A lone arginine stands among the leucines, threonines and acidic residues of a largely helical site on the target, a phage tail assembly protein from Eubacteriales. Variants of a nanobody (VHH) directed at this site were each compared with the template, meaning the best design up to that point. All structures and binding effects described here were predicted by computation, and none was measured in a laboratory.

Target sequence: MEEKRTEKQETAVQEEAAPKRKNDWKVIRLSKAVMHMGNPVRELDLTGLDSLTLDDMTELYNLYEELGGTGTIMQESSLLFAKLVTQRLTGLTMETLGQIPAKDAVKLKNRLYRFFYMSV

Starting nanobody: QVQLQESGGGLVQPGGSLRLSCAASGFNFRTYAMSWVRQAPGEGREWVSYISGNGSLTYYADSVKGRFTIARDNVKNTLYLLMDSLKSDDTAVYYCARVRGVLYSPSDILTNSVWGQGTQVTVSS

This is the structural model for those sequences.
Amino acid sequence: MEEKRTEKQETAVQEEAAPKRKNDWKVIRLSKAVMHMGNPVRELDLTGLDSLTLDDMTELYNLYEELGGTGTIMQESSLLFAKLVTQRLTGLTMETLGQIPAKDAVKLKNRLYRFFYMSV
Amino acid sequence: QVQLQESGGGLVQPGGSLRLSCAASGFNFRTYAMSWVRQAPGEGREWVSYISGNGSLTYYADSVKGRFTIARDNVKNTLYLLMDSLKSDDTAVYYCARVRGVLYSPSDILTNSVWGQGTQVTVSS
């Protein structure tokens, strides 16, 4: 490892140590606010995804099945599963989450797919 | 072996303040929404407040809005309820609850949660 490159990388690392919230793709901004208990909700904070464990996922899959989700989870169930995960992390009710504009709901599903199935 | 242990209740005069605590163990605390529920003598349970897993979103029943503050410490696995401007109507056993099931409305917390043992709050002159 070269010393000059290491010094430049340390300087760049110091610049890259800027606030870590700046571009968090796990925070989903809604195109239109939805109302929850009289308060506008403008974003879905899914940063709690990083704390989910196997036991948490088992419970979420059990709830999914209890609500009539099928064994084929990739198509029909991905929106329902997305609601359950989002409710778990945010405390928003199923009624509130059901009011999310369709375009934002697809964005939510795609971000969950990215988290669970894709490398970043 | 979920365990929820409430504390901090007591006797207080109207207009007074109390802070309730709930020590949580046996589950991944930071991923669950948590709630306070109360039950007055001879009454059904009433949902009071709940908070998202990371603490960023808080919700209150109209009866306590502006007077109560819910908070959590995900390092200490502890849920709090700061109660100010207490009234006699606030007299109840207060329960810490882990929101577990599906919520179609906040009242579903009363049926879709795991409960602690409760702590008595009495507001009396």

Residues are numbered sequentially along each chain, not by an antibody scheme, and all edits are in the binder.

## Variant 1: N28F, Y59Q, P106W

Combining N28F, Y59Q and P106W decreased predicted affinity. In the template, binder N28 in CDR1 hydrogen-bonded to target D56 and the S51 backbone. Binder Y59 in CDR2 lay against target H36, M37 and L92 and bonded to the T90 backbone, while P106 in CDR3 also rested on M37. The variant could not be placed reliably, so its contacts were unknown and no single edit could be blamed.

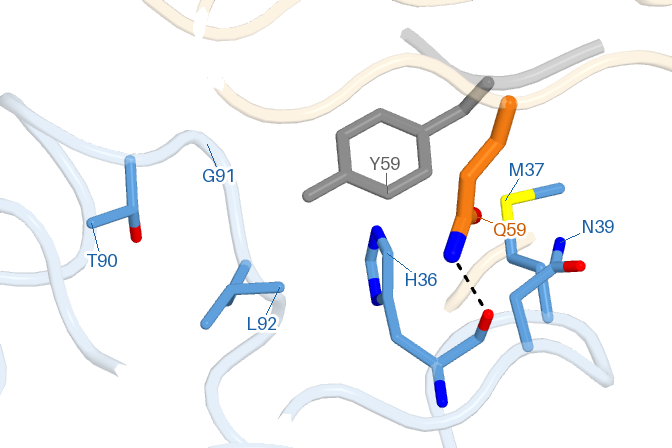
Y59Q is shown with the old side chain in gray, the new one in orange, and target residues including H36, M37, T90 and L92 in blue. Here and below, any dashes link polar atoms that lie close in one sampled model; only those that persist from model to model count as bonds in the text.

## Variant 2: V102T

With V102T in CDR3, the nanobody was expected to be a much weaker binder. The valine had contacted the nonpolar target residues L67 and M94. Threonine has nearly the same shape but replaces a methyl group with a hydroxyl, which is probably costly to bury there. No dependable model of the complex was available to check this.

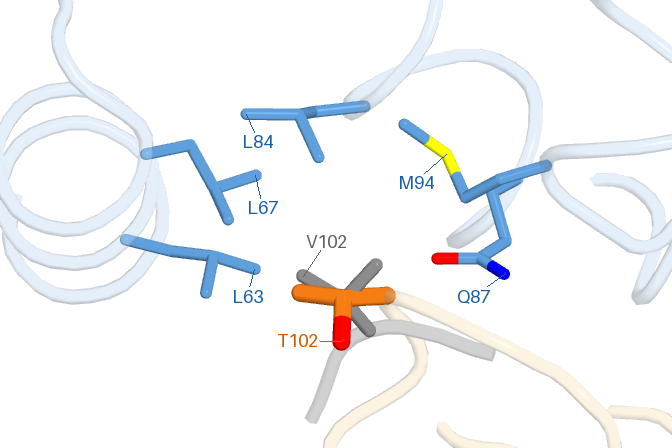
V102T is shown among target L63, L67, L84, Q87 and M94.

## Variant 3: N28W

Predicted affinity fell with N28W. The small amide of binder N28 had bonded to both target D56 and the S51 backbone, an arrangement that a bulky indole would be unlikely to reproduce. The placement of the tryptophan itself remained uncertain.

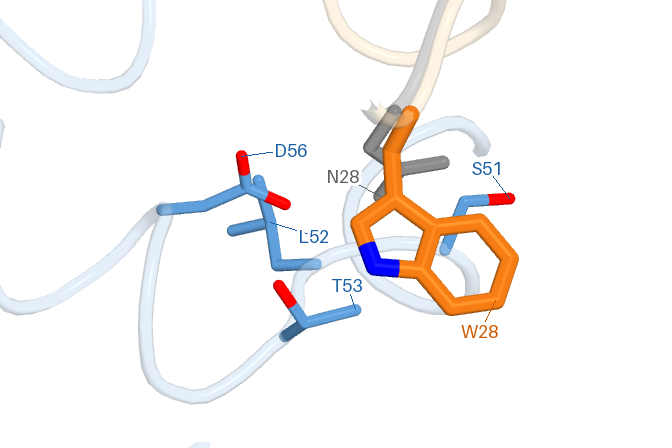
N28W is overlaid on the template's pose beside target S51, L52, T53 and D56.

## Variant 4: Y32R, L103D, S105G

Together, Y32R, L103D and S105G left predicted affinity about the same. In CDR1, Y32 had hydrogen-bonded to target E59 and R88; arginine formed a salt bridge with E59 but brought its positive charge close to R88. In CDR3, D103 lost the leucine's contacts with target Q87 while bonding to and touching M94, and position 105 only grazed target T93 before and after. Binder R100 added a salt bridge with target E66. Gains and losses may have cancelled, and the edits were not kept.

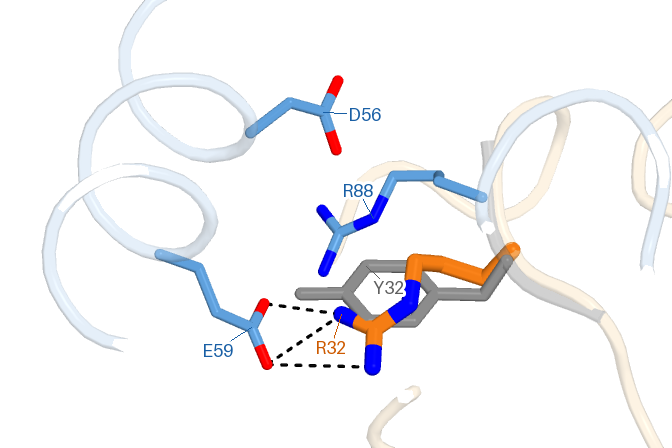
Y32R is shown near target D56, E59 and R88, with the old binder overlaid on the new pose.

## Variant 5: R100S

The CDR3 edit R100S produced a large increase in predicted affinity. The arginine's salt bridge with target E59 disappeared, serine made no lasting contact, and binder G101 lost its backbone hydrogen bond to target Q87. These losses did not explain the gain, although a small residue may have let the loop settle more easily. R100S was carried forward in the template.

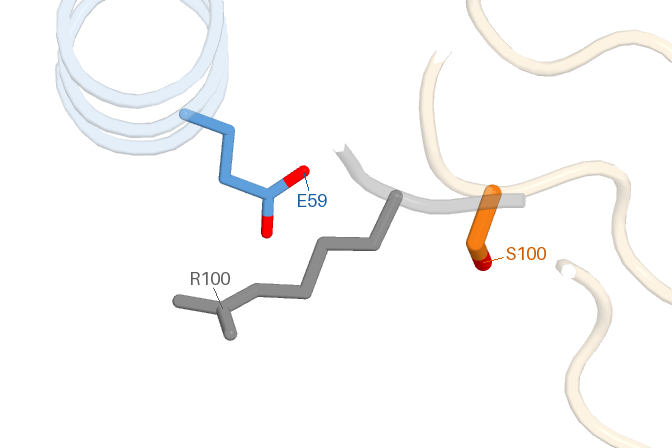
R100S is shown beside target E59.

## Variant 6: L103W

L103W was expected to make the new template a stronger binder. Tryptophan preserved the backbone hydrogen bonds from this CDR3 position to target Q87 and M94. Whereas leucine had rested only on target T93, the indole also covered Q87 and G91. That broader contact plausibly outweighed the loss of packing between binder L57 and target T90. L103W joined R100S in the template.

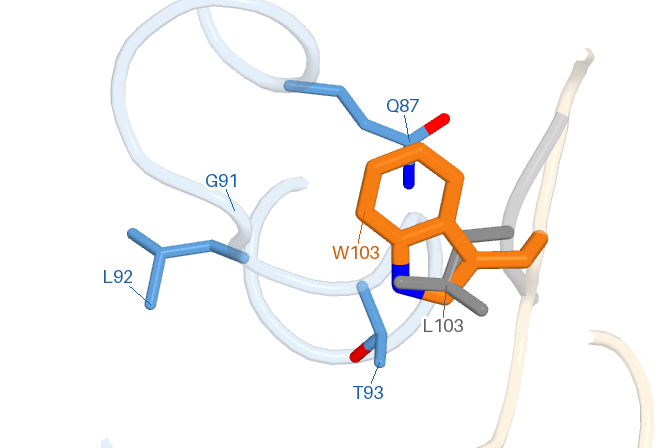
L103W is shown with target Q87, G91, L92 and T93.

## Variant 7: S52G

In CDR2, S52G lowered predicted affinity. Serine and glycine both merely brushed target T90 and G91, and binder L57 gained a contact with target L92, so the contacts offered no explanation. Glycine may have made the loop too flexible.

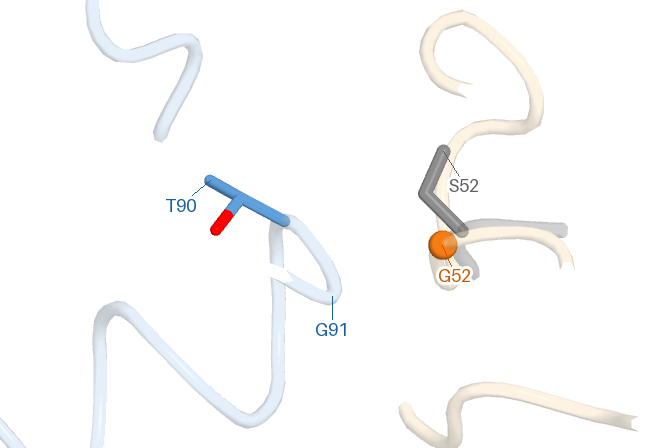
S52G is shown next to target T90 and G91.

## Variant 8: Y32R, V102P, W103G

Predicted affinity dropped sharply when Y32R, V102P and W103G were combined. Binder R32 again paired with target E59 while sitting near the like charge of R88. Binder P102 kept contact with target L63 and L67 and gained a backbone bond to Q87, but lost M94. Glycine at binder position 103 gave up the indole's packing and both backbone bonds. This variant alone could not separate the three effects.

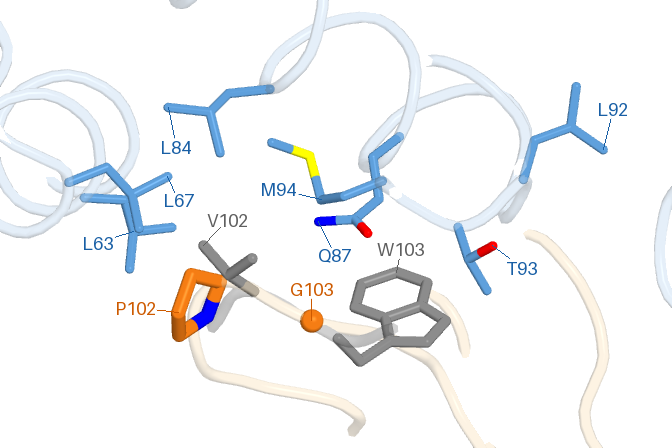
V102P and W103G are shown with target residues including L63, L67, Q87 and M94.

## Variant 9: Y32R

On its own, Y32R was expected to give a weaker binder. The tyrosine had both packed against and hydrogen-bonded to target E59 and R88. Arginine formed a salt bridge with E59 but still lay against R88, where repulsion probably offset the attraction. A neutral, polar ring appeared better suited to this pair of opposite charges, and the accompanying edits in variant 4 may have masked the cost.

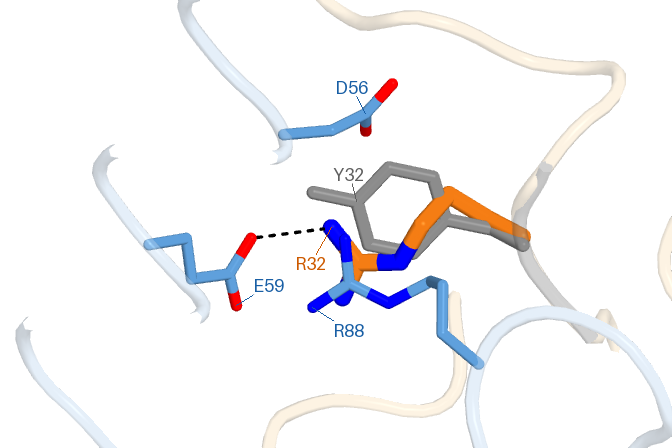
Y32R is shown with target D56, E59 and R88.

## Variant 10: W103G

W103G alone caused a large decrease in predicted affinity. Packing against target Q87, G91 and T93 shrank to a glancing contact with Q87, and both backbone bonds at this position were lost. Binder V102 and Y104 also came away from target M94. The side chain therefore seemed to help hold the surrounding stretch of CDR3 in place, a role that a new backbone bond from binder V102 to target Q87 did not replace.

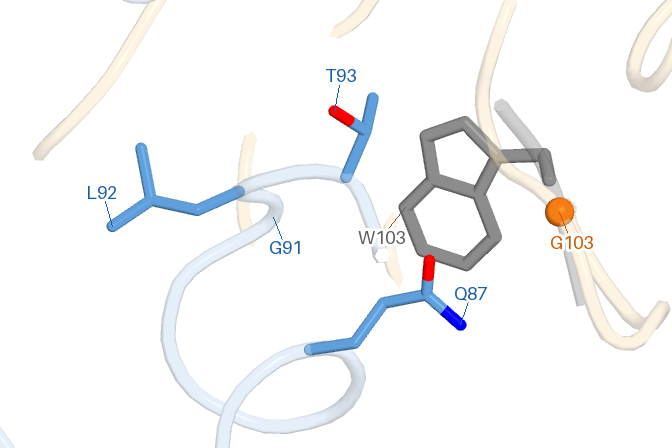
W103G is shown against target Q87, G91, L92 and T93.

## Variant 11: G53A

Predicted affinity was essentially unchanged by G53A in CDR2. Glycine had scarcely reached target L89, whereas alanine rested against it. One added methyl group was apparently tolerated but too small to matter, and the template kept its glycine.

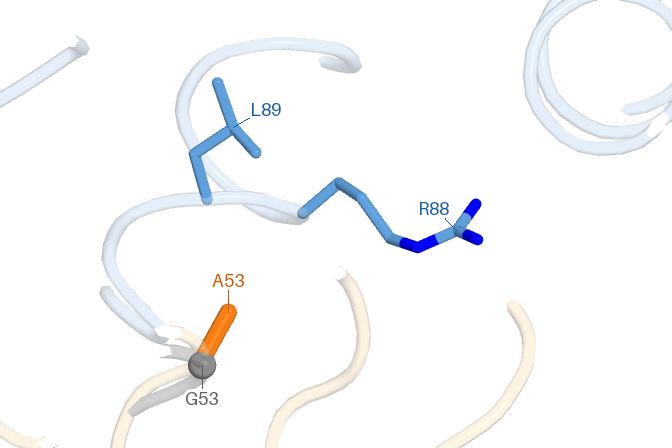
G53A is shown near target R88 and L89.

## Variant 12: L57Y, Y104A, P106L

The variant carrying L57Y, Y104A and P106L was expected to be a weaker binder. In CDR2, Y57 reached further than leucine, bonding to the backbone of target E43 and D45 and lying against D45 and T90. In CDR3, A104 lost the tyrosine's packing with target M94, while L106 kept the contact with target M37. The loss at M94 may have outweighed the CDR2 gains, but none of these edits was tested alone.

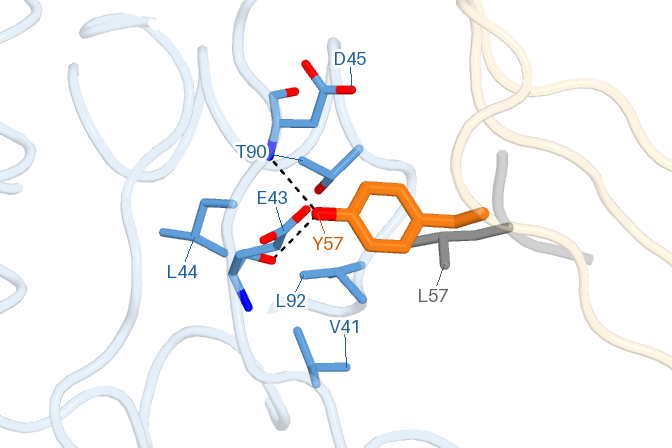
L57Y is shown with target residues including E43, D45, T90 and L92.

## Variant 13: Y104F

Y104F markedly decreased predicted affinity. Phenylalanine still lay against target M94 and even added a backbone hydrogen bond to target E95, so the contacts did not account for the result. The missing hydroxyl may have mattered to the conformation or solvation of CDR3.

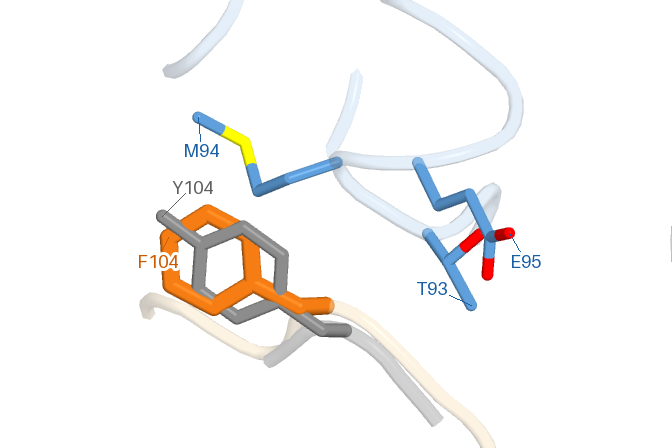
Y104F is shown beside target T93, M94 and E95.

## Variant 14: T58R, V102P, W103G

A decrease in predicted affinity followed T58R, V102P and W103G. In CDR2, R58 only skimmed target E2 and E3, where threonine had made no stable contact. Binder P102 and G103 again lost the packing against target M94, G91 and T93, although P102 and Y104 formed backbone bonds to target Q87. The penalty was smaller than for W103G alone, suggesting partial compensation by one or both of the other edits.

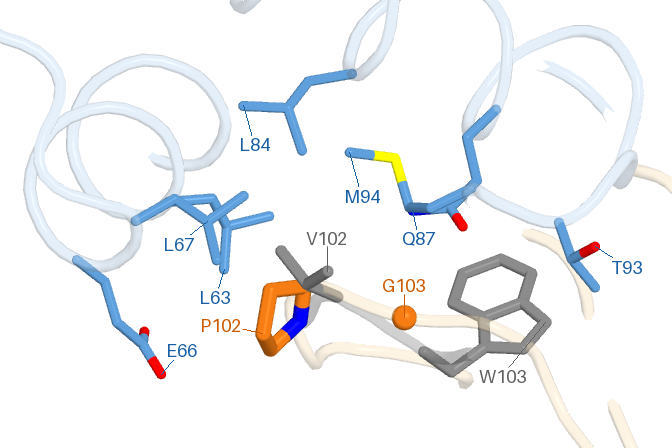
V102P and W103G are shown among target residues including L63, E66, L67, Q87 and M94.

## Variant 15: W103Y

With W103Y, the nanobody was expected to be a weaker binder. Tyrosine retained both backbone bonds and the packing against target Q87, G91 and T93, and it added a hydrogen bond to the G91 backbone. The contacts thus gave no clear reason for the decrease, though the larger indole may have fitted this surface more closely.

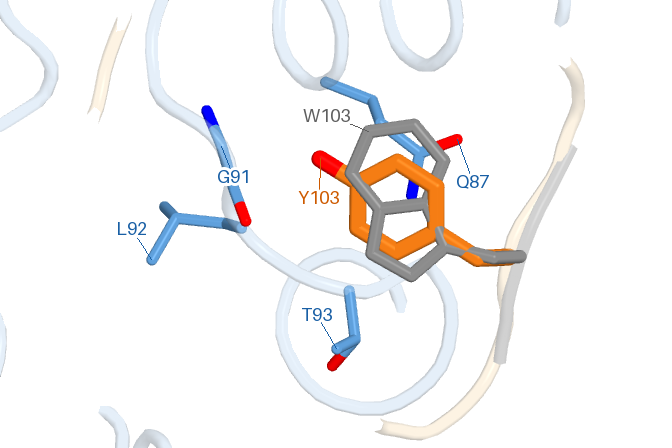
W103Y is shown with target Q87, G91, L92 and T93.

## Variant 16: G101L, V102P, W103G

The adjacent edits G101L, V102P and W103G greatly decreased predicted affinity. In the template, binder G101 lightly touched target E59, L63 and Q87, while the next two residues supplied much of the CDR3 packing. No reliable binding arrangement emerged for the variant. W103G had been very costly alone, so the effect of the leucine could not be judged.

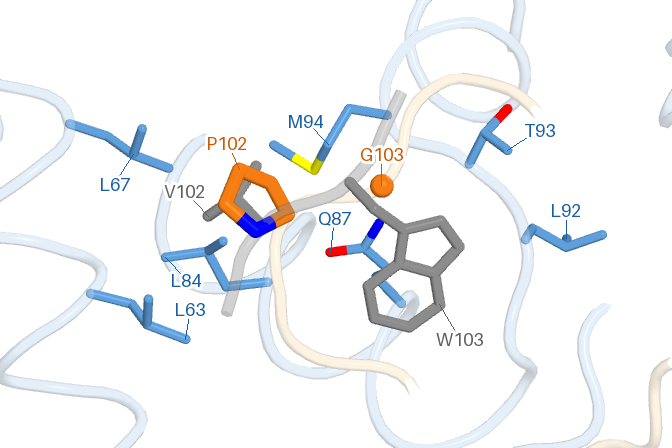
W103G and V102P are shown near target residues including L63, L67, Q87, T93 and M94.

## Variant 17: A33V, G53F, W103L

Predicted affinity increased with A33V, G53F and W103L. In CDR1, V33 settled against target G91, which alanine had hardly reached. In CDR2, F53 spread across target D45, T47, G48 and L89 and made a backbone hydrogen bond to L89, where glycine had offered almost nothing. Binder L103 kept both backbone bonds but lost contact with target G91. Because leucine had earlier ranked below tryptophan, the gain probably came from A33V, G53F or both. All three edits were kept.

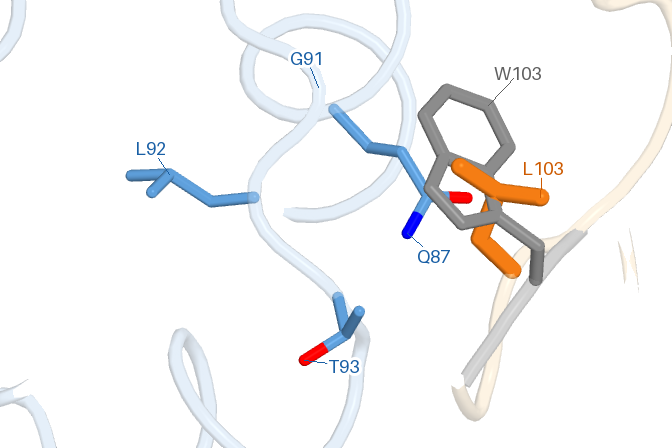
W103L is shown beside target Q87, G91, L92 and T93.

## The best design and the target's preferences

Variant 17 was the best design overall. It had a confidently modelled interface and was expected to be a much stronger binder than the starting nanobody. It differed from the start by A33V, G53F and R100S, position 103 having returned to leucine.

Final nanobody: QVQLQESGGGLVQPGGSLRLSCAASGFNFRTYVMSWVRQAPGEGREWVSYISFNGSLTYYADSVKGRFTIARDNVKNTLYLLMDSLKSDDTAVYYCARVSGVLYSPSDILTNSVWGQGTQVTVSS

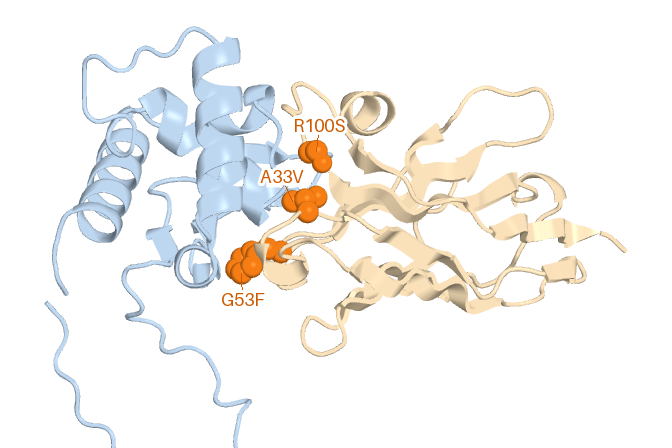
The final complex is shown with the target in pale blue, the binder in pale orange, and the side chains that differ from the start as orange spheres.

The predictions favored a CDR3 lying closely along target Q87 and M94. In the binder, this meant a nonpolar valine at 102, tyrosine at 104, and a substantial side chain at 103 with its backbone bonds intact. Tryptophan did best at 103 in single edits, although leucine served in the best design. Serine was strongly preferred to arginine at binder position 100, and in the final model binder R98 supplied a salt bridge to target E59.

In CDR1 and CDR2, the predictions favored asparagine at 28 for target S51 and D56, tyrosine at 32 for target E59 and R88, and serine at 52. Valine at 33 and phenylalanine at 53, tested only together, filled space around target G91 and L89. Binder W47, Y50, Y59 and P106 covered target H36 and M37, though their individual contributions were not isolated.

The edits to avoid, according to the predictions, were glycine at binder positions 52 or 103, a bulky aromatic at 28, a polar group at 102, removal of the hydroxyl at 104, and a positive charge beside target R88. An extra salt bridge or hydrogen bond was not in itself a reliable sign of higher predicted affinity.